The target, the pyocin activator protein PrtN from Rhodobacterales, poses a mixed chemical problem. Its mostly helical site sets methionines and aromatic rings beside acidic and basic side chains, so a binder has to cover greasy surface without stranding charges away from water.

The target sequence: MNTAIMMMAMYNAQAIIDSEKVAQDWFELSVGKFHEKIRAGQIKLPLVLIEEESQKCAKGIHLIDFADYIDARHAAEKELKLMGH

The starting binder, a 124-residue nanobody: EVQLVESGGGVVQPGRSLRLSCAASGFFISLFTMHWVRQAPGKGLEWIGNIDYDGNTNYNPSLKSLVTISRDDSTNTLYLQMNSLRAEDTAIYYCARGRLGVSSSPDLEDLGSWGKGTLVTVSS

Predicted complex (target, then binder):
């Protein structure tokens, strides 16, 4: 099953997802801690600005970037299992 | 909203089999490692096993011959099949979602969202 298609179903086909929702739904972190880990390079996801007129600090994540992140994590875990032999 | 709801618990006779279900909503279980954990009366939490996003399973060695974990991606449901039940299998059984960014470890502190549990009582 395609990760991006599943995420589109979760997020009503939004191209940019609120970073707070991503932090809560997937990482179970506060948005502040999530942004801290991204800035530190621990979570490799680009943050972008959402809704300039409505919020000064609102951040988002492109759905495509997040789908790629999940796929990369799954691939890395699979590769480690193969190497452990 | 991430939700996990276990079901299928109850009173069963020793030697019988039982299948527990965990209905997930707010996320797709195929994208996470999913775990089963139990807690017997007066005891700590005991990890039973997991199933990763590729469908590979890992089990607590002491329980490996007694349990089978599976899932149905089309219904977003995780299962625990338990066979040859004994009185010591009496416990509250929980399903839990693994966290992103943490390896598939039996370390219970690394688990994220948990269900409320379902009670299984093995009694004659």
């Amino acid at each position: 099953m395609n990760t991006a298609i599943m995420m589109m179903a979760m997020y009503n086909a939004q191209a940019i997802i609120d970073s707070e929702k991503v932090a809560q739904d997937w990482f179970e972190l506060s948005v502040g801690k999530f942004h801290e880990k991204i800035r530190a390079g621990q979570i490799k996801l680009p943050l972008v600005l959402i809704e300039e007129e409505s919020q000064k600090c609102a951040k988002g994540i492109h759905l495509i970037d997040f789908a790629d992140y999940i796929d990369a994590r799954h691939a890395a875990e699979k590769e480690l299992k193969l190497m452990g032999h | 909203e991430v939700q996990l709801v276990e079901s299928g618990g109850g009173v069963v006779q020793p030697g019988r089999s039982l299948r527990l279900s965990c209905a997930a909503s707010g996320f797709f279980i195929s994208l996470f490692t999913m775990h089963w954990v139990r807690q017997a009366p007066g005891k700590g939490l005991e990890w039973i096993g997991n199933i990763d996003y590729d469908g590979n399973t890992n089990y607590n060695p002491s329980l490996k011959s007694l349990v089978t974990i599976s899932r149905d991606d089309s219904t977003n449901t995780l299962y625990l099949q338990m066979n040859s039940l004994r009185a010591e299998d009496t416990a509250i059984y929980y399903c839990a979602r693994g966290r992103l960014g943490v390896s598939s470890s039996p370390d219970l502190e690394d688990l994220g969202s948990w269900g409320k549990g379902t009670l299984v009582t093995v009694s004659s």

All structures and outcomes here are computed predictions, not measurements. Numbering runs sequentially along each chain, with no antibody scheme, and every change is in the binder.

At the start, the binder's Phe28, Leu31 and Phe32 in CDR1 and Leu100 in CDR3 cover a patch around target Met6, Trp26 and Ile70. CDR2 meets the target helix carrying His74, Glu77, Lys78 and Lys81, while binder Arg97 and Ser113 hold target Glu28.

The first variant changes phenylalanine 28 to methionine and serine 113 to asparagine, and is predicted to bind less tightly than the starting design, which remains the running best. Phe28 lay against target Met6 and Met10, and Ser113 hydrogen-bonded to target Glu28. The variant cannot be placed reliably, so its new contacts are unknown.

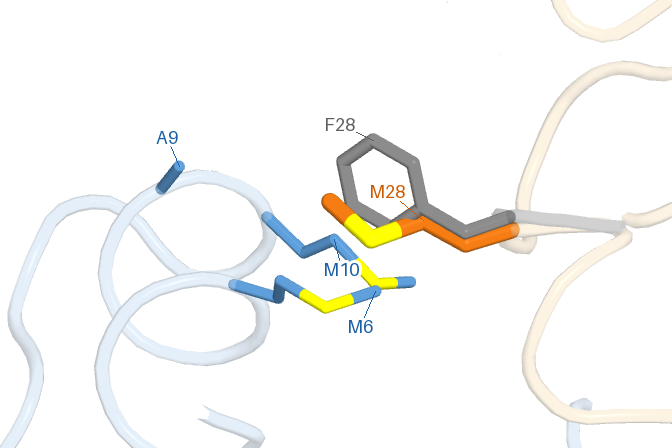
Phenylalanine 28 to methionine beside target Met6, Ala9 and Met10, with the old side chain gray, the new one orange and target residues blue. Only one of the repeated predictions is pictured each time, with dashes for its possible hydrogen bonds; a bond that most other predictions lack is treated as absent in the text.

Judged against the running best, changing phenylalanine 27 to leucine, phenylalanine 28 to isoleucine, aspartate 54 to isoleucine and glycine 101 to alanine diminishes predicted binding. No dependable pose emerges. Losing the Phe28 ring or the salt bridge from Asp54 to target Lys78 could matter, as the other positions only grazed the target.

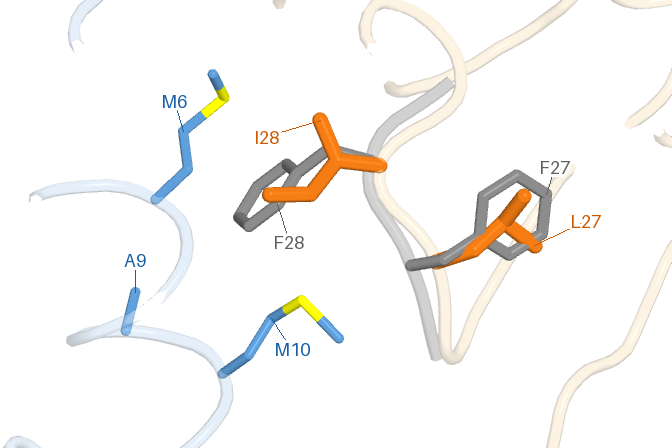
Phenylalanine 28 to isoleucine and phenylalanine 27 to leucine, overlaid on the earlier pose near target Met6 and Met10.

Changing leucine 31 to tyrosine and tyrosine 53 to phenylalanine is a predicted improvement. Tyr31 keeps leucine's contacts with target Met6, Trp26 and His74, reaches target Ile70 and hydrogen-bonds to target Thr3. Phe53 gives up hydrogen bonds to target His74 and Glu77, but still rests on both and adds target Lys78. The longer reach of Tyr31 plausibly helps, though neither change is isolated. Both carry forward.

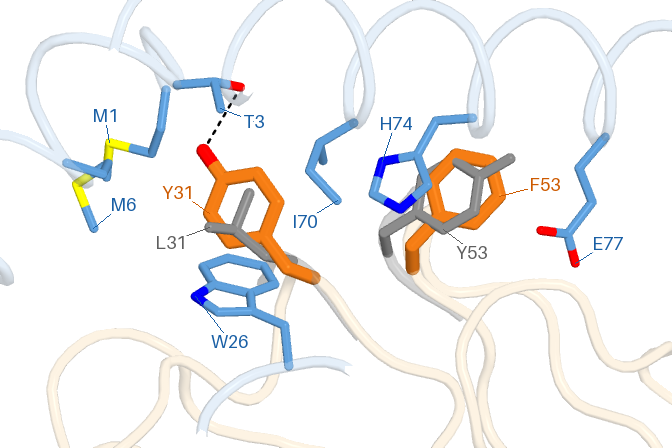
Leucine 31 to tyrosine and tyrosine 53 to phenylalanine, with target Thr3, Met6, Trp26, Ile70, His74 and Glu77.

Relative to the new running best, glycine 26 to arginine, aspartate 52 to glycine and phenylalanine 53 to arginine greatly weaken the modelled association. The geometry is uncertain, but the salt bridge from Asp52 to target Lys81 cannot survive, and Arg53 may be repelled by the target's lysines.

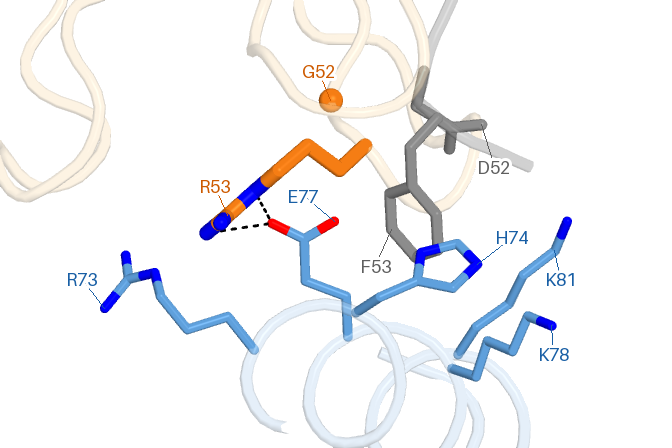
Phenylalanine 53 to arginine and aspartate 52 to glycine, near target His74, Glu77, Lys78 and Lys81.

Next come aspartate 52 to glutamate and arginine 97 to lysine, giving a much looser predicted binder. Both charges are conserved, yet no convincing pose is found. Shape may therefore count: glutamate is longer than the aspartate that met target Lys81, and lysine lacks the branched head of the arginine that engaged target Glu28 and the Asp25 backbone.

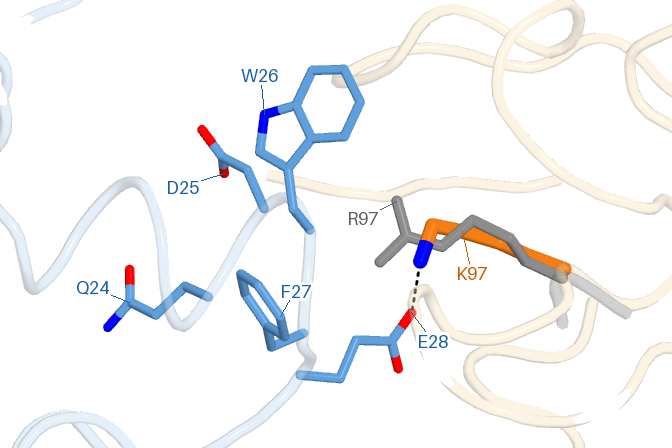
Arginine 97 to lysine, beside target Asp25, Trp26 and Glu28.

With glycine 26 to asparagine and phenylalanine 53 to leucine, predicted affinity falls below the running best. Leucine may cover target His74, Glu77 and Lys78 less well than a flat ring, or the binder may dislike Asn26. Without a trustworthy structure, both remain guesses.

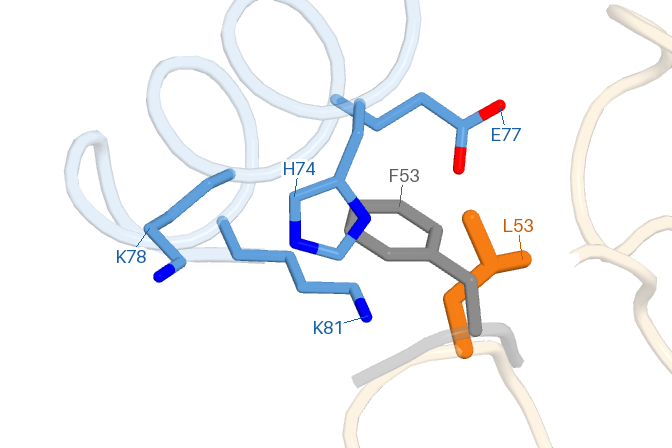
Phenylalanine 53 to leucine, with target His74, Glu77 and Lys78.

The variant combining phenylalanine 28 to threonine, tyrosine 31 to leucine, threonine 33 to valine and aspartate 107 to arginine is expected to bind far less tightly. Its placement is unresolved. Stripping CDR1 of the rings on target Met6, along with the hydrogen bond to target Thr3, is a likely cost.

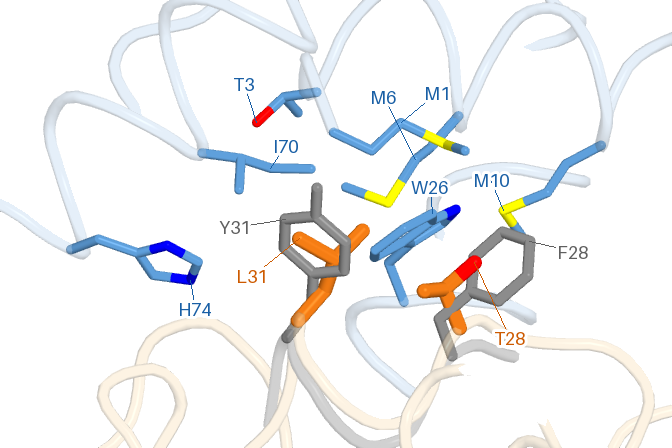
Tyrosine 31 to leucine and phenylalanine 28 to threonine, near target Thr3, Met6, Met10 and Trp26.

Against the running best, aspartate 54 to leucine with arginine 97 to histidine sharply diminishes computed binding. In the running best, Asp54 pairs with target Lys81 and Arg97 with target Glu28. No clear pose forms, and neither leucine nor a short, mostly neutral histidine is likely to replace those salt bridges.

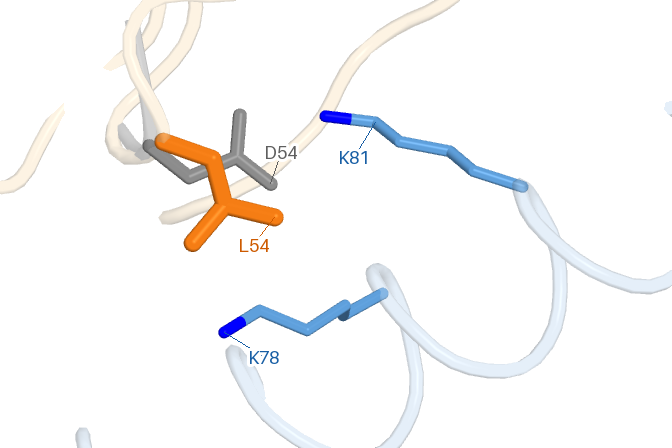
Aspartate 54 to leucine, overlaid on the earlier pose beside target Lys78 and Lys81.

Leucine 100 to phenylalanine, on its own, is a predicted improvement. The ring retains contact with target Trp26, Phe27 and Ile70 and extends to target Tyr69, Arg73 and His74, while its backbone hydrogen-bonds to that of target Trp26. It apparently fills space that leucine left open. Binder Arg97 loses its packing against target Glu28 but keeps the salt bridge. Phe100 carries forward.

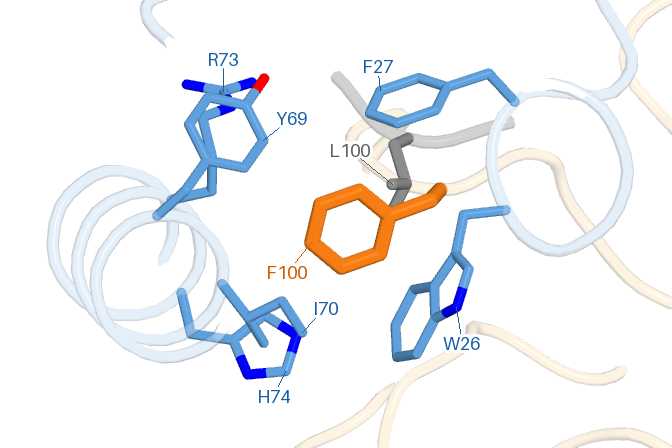
Leucine 100 to phenylalanine among target Trp26, Phe27, Tyr69, Ile70, Arg73 and His74.

Together, phenylalanine 27 to leucine, tyrosine 31 to lysine, phenylalanine 32 to tyrosine and glycine 112 to tyrosine greatly weaken the predicted association. There is no reliable structure to inspect, but Lys31 would bring a charge, and Tyr32 a hydroxyl, to the greasy surface around target Trp26.

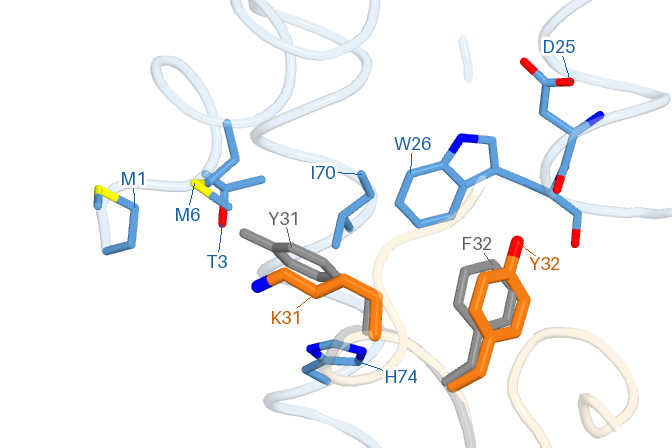
Tyrosine 31 to lysine and phenylalanine 32 to tyrosine, overlaid on the earlier pose near target Met6, Trp26 and His74.

Glycine 112 to alanine with serine 113 to phenylalanine gives a looser predicted binder. Both new side chains touch target Glu28, but the hydrogen bonds from position 113 vanish, as does the backbone bond from Phe100 to target Trp26. Binder Ser103 gains hydrogen bonds to target Glu77, seemingly too little to pay for giving a carboxylate nonpolar neighbours.

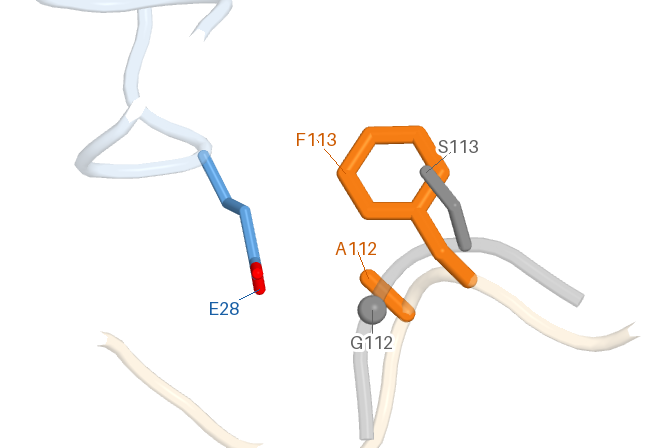
Serine 113 to phenylalanine and glycine 112 to alanine, beside target Glu28.

With asparagine 56 to aspartate, valine 102 to glutamate, serine 105 to glycine and aspartate 110 to asparagine, predicted affinity improves. Asn56 only brushed target Lys81, whereas Asp56 forms a salt bridge with it. The other changed residues make no steady contact, though binder Arg99 now leans on target Phe27 and Glu28. The added charge pair or a subtly rearranged CDR3 could be responsible, and all four changes are kept.

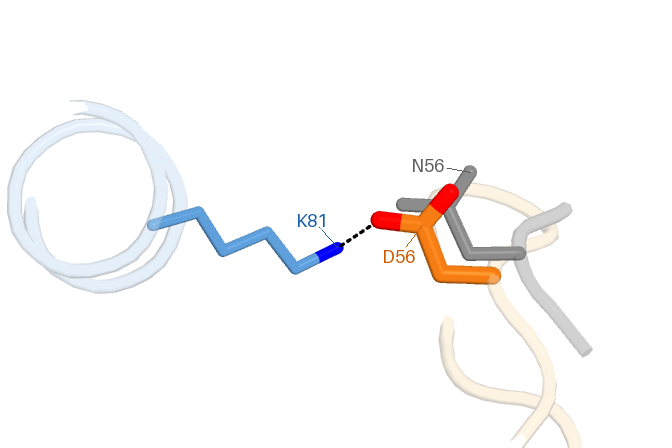
Asparagine 56 to aspartate, beside target Lys81.

The variant with arginine 97 to threonine and serine 113 to asparagine is modelled to bind far less tightly than this running best. It alters both residues that bond to target Glu28 and finds no settled pose, suggesting that this polar anchor matters.

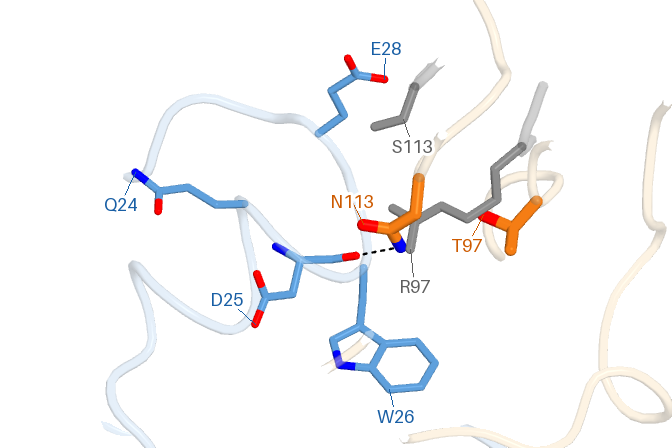
Arginine 97 to threonine and serine 113 to asparagine, near target Asp25 and Glu28.

Changing tyrosine 31 to methionine, phenylalanine 53 to serine, aspartate 56 to glutamine and serine 113 to asparagine severely diminishes predicted binding. Rings flanking target His74 and a salt bridge to target Lys81 go at once, and with the pose in doubt the loss cannot be apportioned.

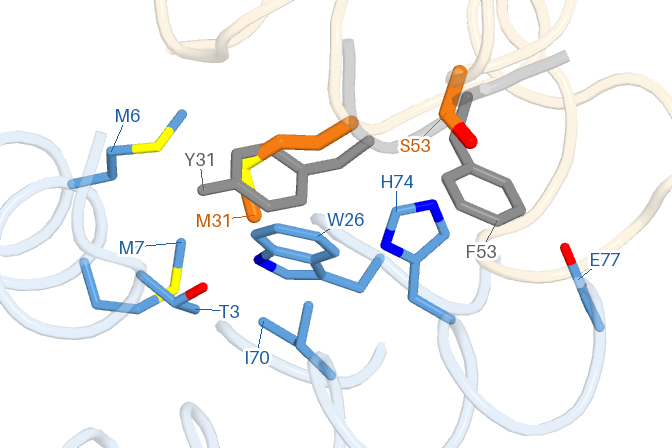
Tyrosine 31 to methionine and phenylalanine 53 to serine, with target Thr3, Trp26, His74 and Glu77.

Serine 30 to tyrosine, phenylalanine 32 to methionine, aspartate 54 to glutamine and arginine 97 to asparagine amount to a large predicted setback. No credible complex results, perhaps because neutral amides cannot reproduce the salt bridges from Asp54 to target Lys78 and Lys81, or from Arg97 to target Glu28.

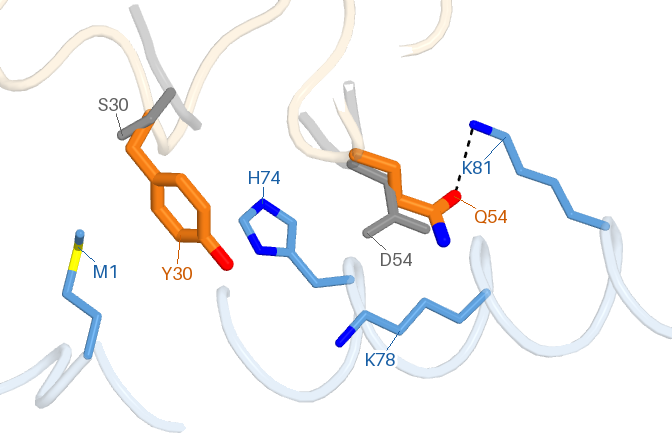
Aspartate 54 to glutamine and serine 30 to tyrosine, near target His74, Lys78 and Lys81.

Relative to the running best, serine 30 to isoleucine, aspartate 52 to glutamine, phenylalanine 53 to asparagine and aspartate 56 to proline greatly weaken the computed association. Gln52 and Pro56 lose the salt bridges to target Lys81, Asn53 merely skims target His74 and Glu77, and Ile30 hardly reaches target Met6. Binder Tyr31 and Phe100 also lose hold of target His74, so the damage appears to spread beyond CDR2.

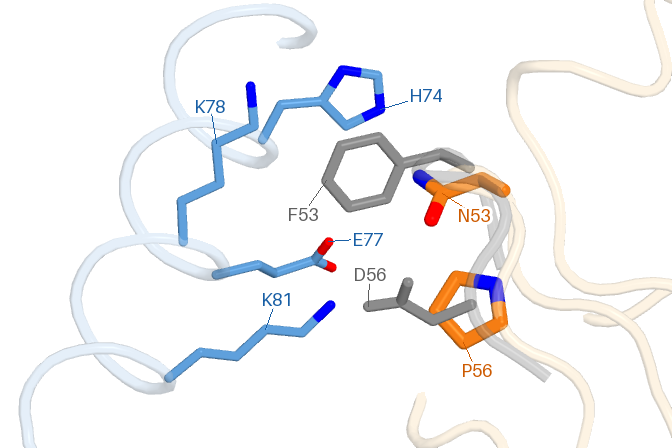
Phenylalanine 53 to asparagine and aspartate 56 to proline, with target His74, Glu77, Lys78 and Lys81.

Tyrosine 31 to histidine alone gives a much looser predicted binder. His31 still meets target Met6, Trp26 and His74, but loses target Thr3 and Ile70, and binder Asp54 stops packing against target Lys78. Leucine lacked the same reach, which suggests that tyrosine's length and hydroxyl matter beyond simply having a ring.

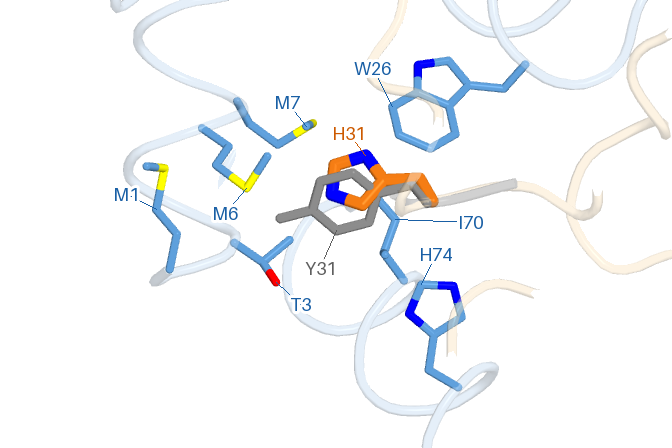
Tyrosine 31 to histidine among target Thr3, Met6, Trp26, Ile70 and His74.

With phenylalanine 27 to tryptophan, phenylalanine 53 to tyrosine, aspartate 54 to asparagine and arginine 97 to glutamate, predicted affinity drops steeply. The binding mode is unclear. Tyr53 was accommodated in the starting design, so likelier culprits include Glu97 facing target Glu28 and the loss of Asp54's charge.

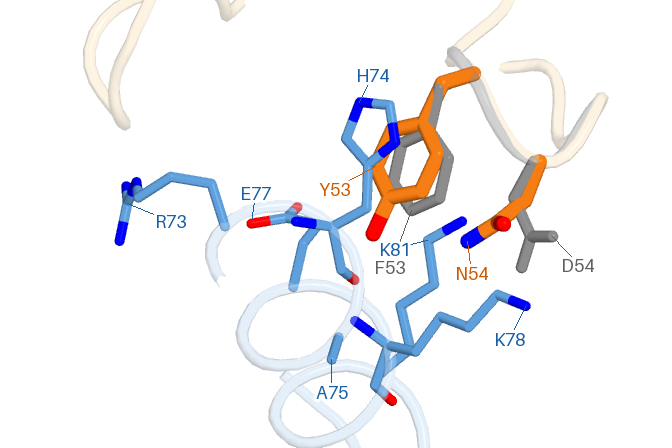
Phenylalanine 53 to tyrosine and aspartate 54 to asparagine, overlaid on the earlier pose near target His74, Glu77, Lys78 and Lys81.

The variant with glycine 26 to isoleucine, glycine 98 to alanine and glutamate 109 to aspartate is predicted to bind more tightly, and all three changes are kept. The contacts do not explain why: Ile26 only grazes target Met10, as glycine did, and the others make no lasting contact. Replacing glycines might stiffen the loops, but that is conjecture.

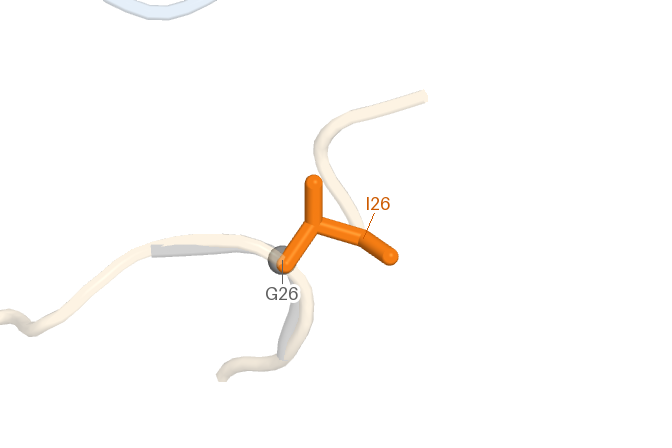
Glycine 26 to isoleucine, with no target residue close enough to draw.

That variant is the overall best, with a confidently modelled interface and far better predicted binding than the start: EVQLVESGGGVVQPGRSLRLSCAASIFFISYFTMHWVRQAPGKGLEWIGNIDFDGDTNYNPSLKSLVTISRDDSTNTLYLQMNSLRAEDTAIYYCARARFGESSGPDLDNLGSWGKGTLVTVSS

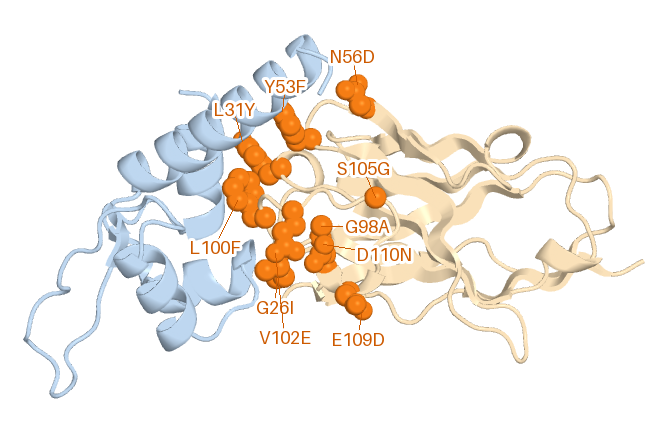
The whole final complex, with the target pale blue, the binder pale orange and side chains that differ from the start as orange spheres.

For this target, the predictions favor an aromatic core with complementary charges on either side. The firmest evidence, from single changes, supports binder Tyr31 reaching target Thr3 and Ile70, and binder Phe100 lying between target Trp26 and the helix bearing target Tyr69 and His74. Binder Phe28, Phe32 and Phe53 complete the core, although they are tested only in combinations.

With the same caveat, the predictions favor aspartates at binder positions 52, 54 and 56 facing target Lys78 and Lys81, plus arginine at 97 and a small hydrogen-bonding serine at 113 facing target Glu28. They argue against shrinking the core rings, putting positive charge in their place, neutralizing the CDR2 acids, trading hydrogen bonds to target Glu28 for hydrophobic bulk, or assuming that a side chain of the same charge will serve equally well.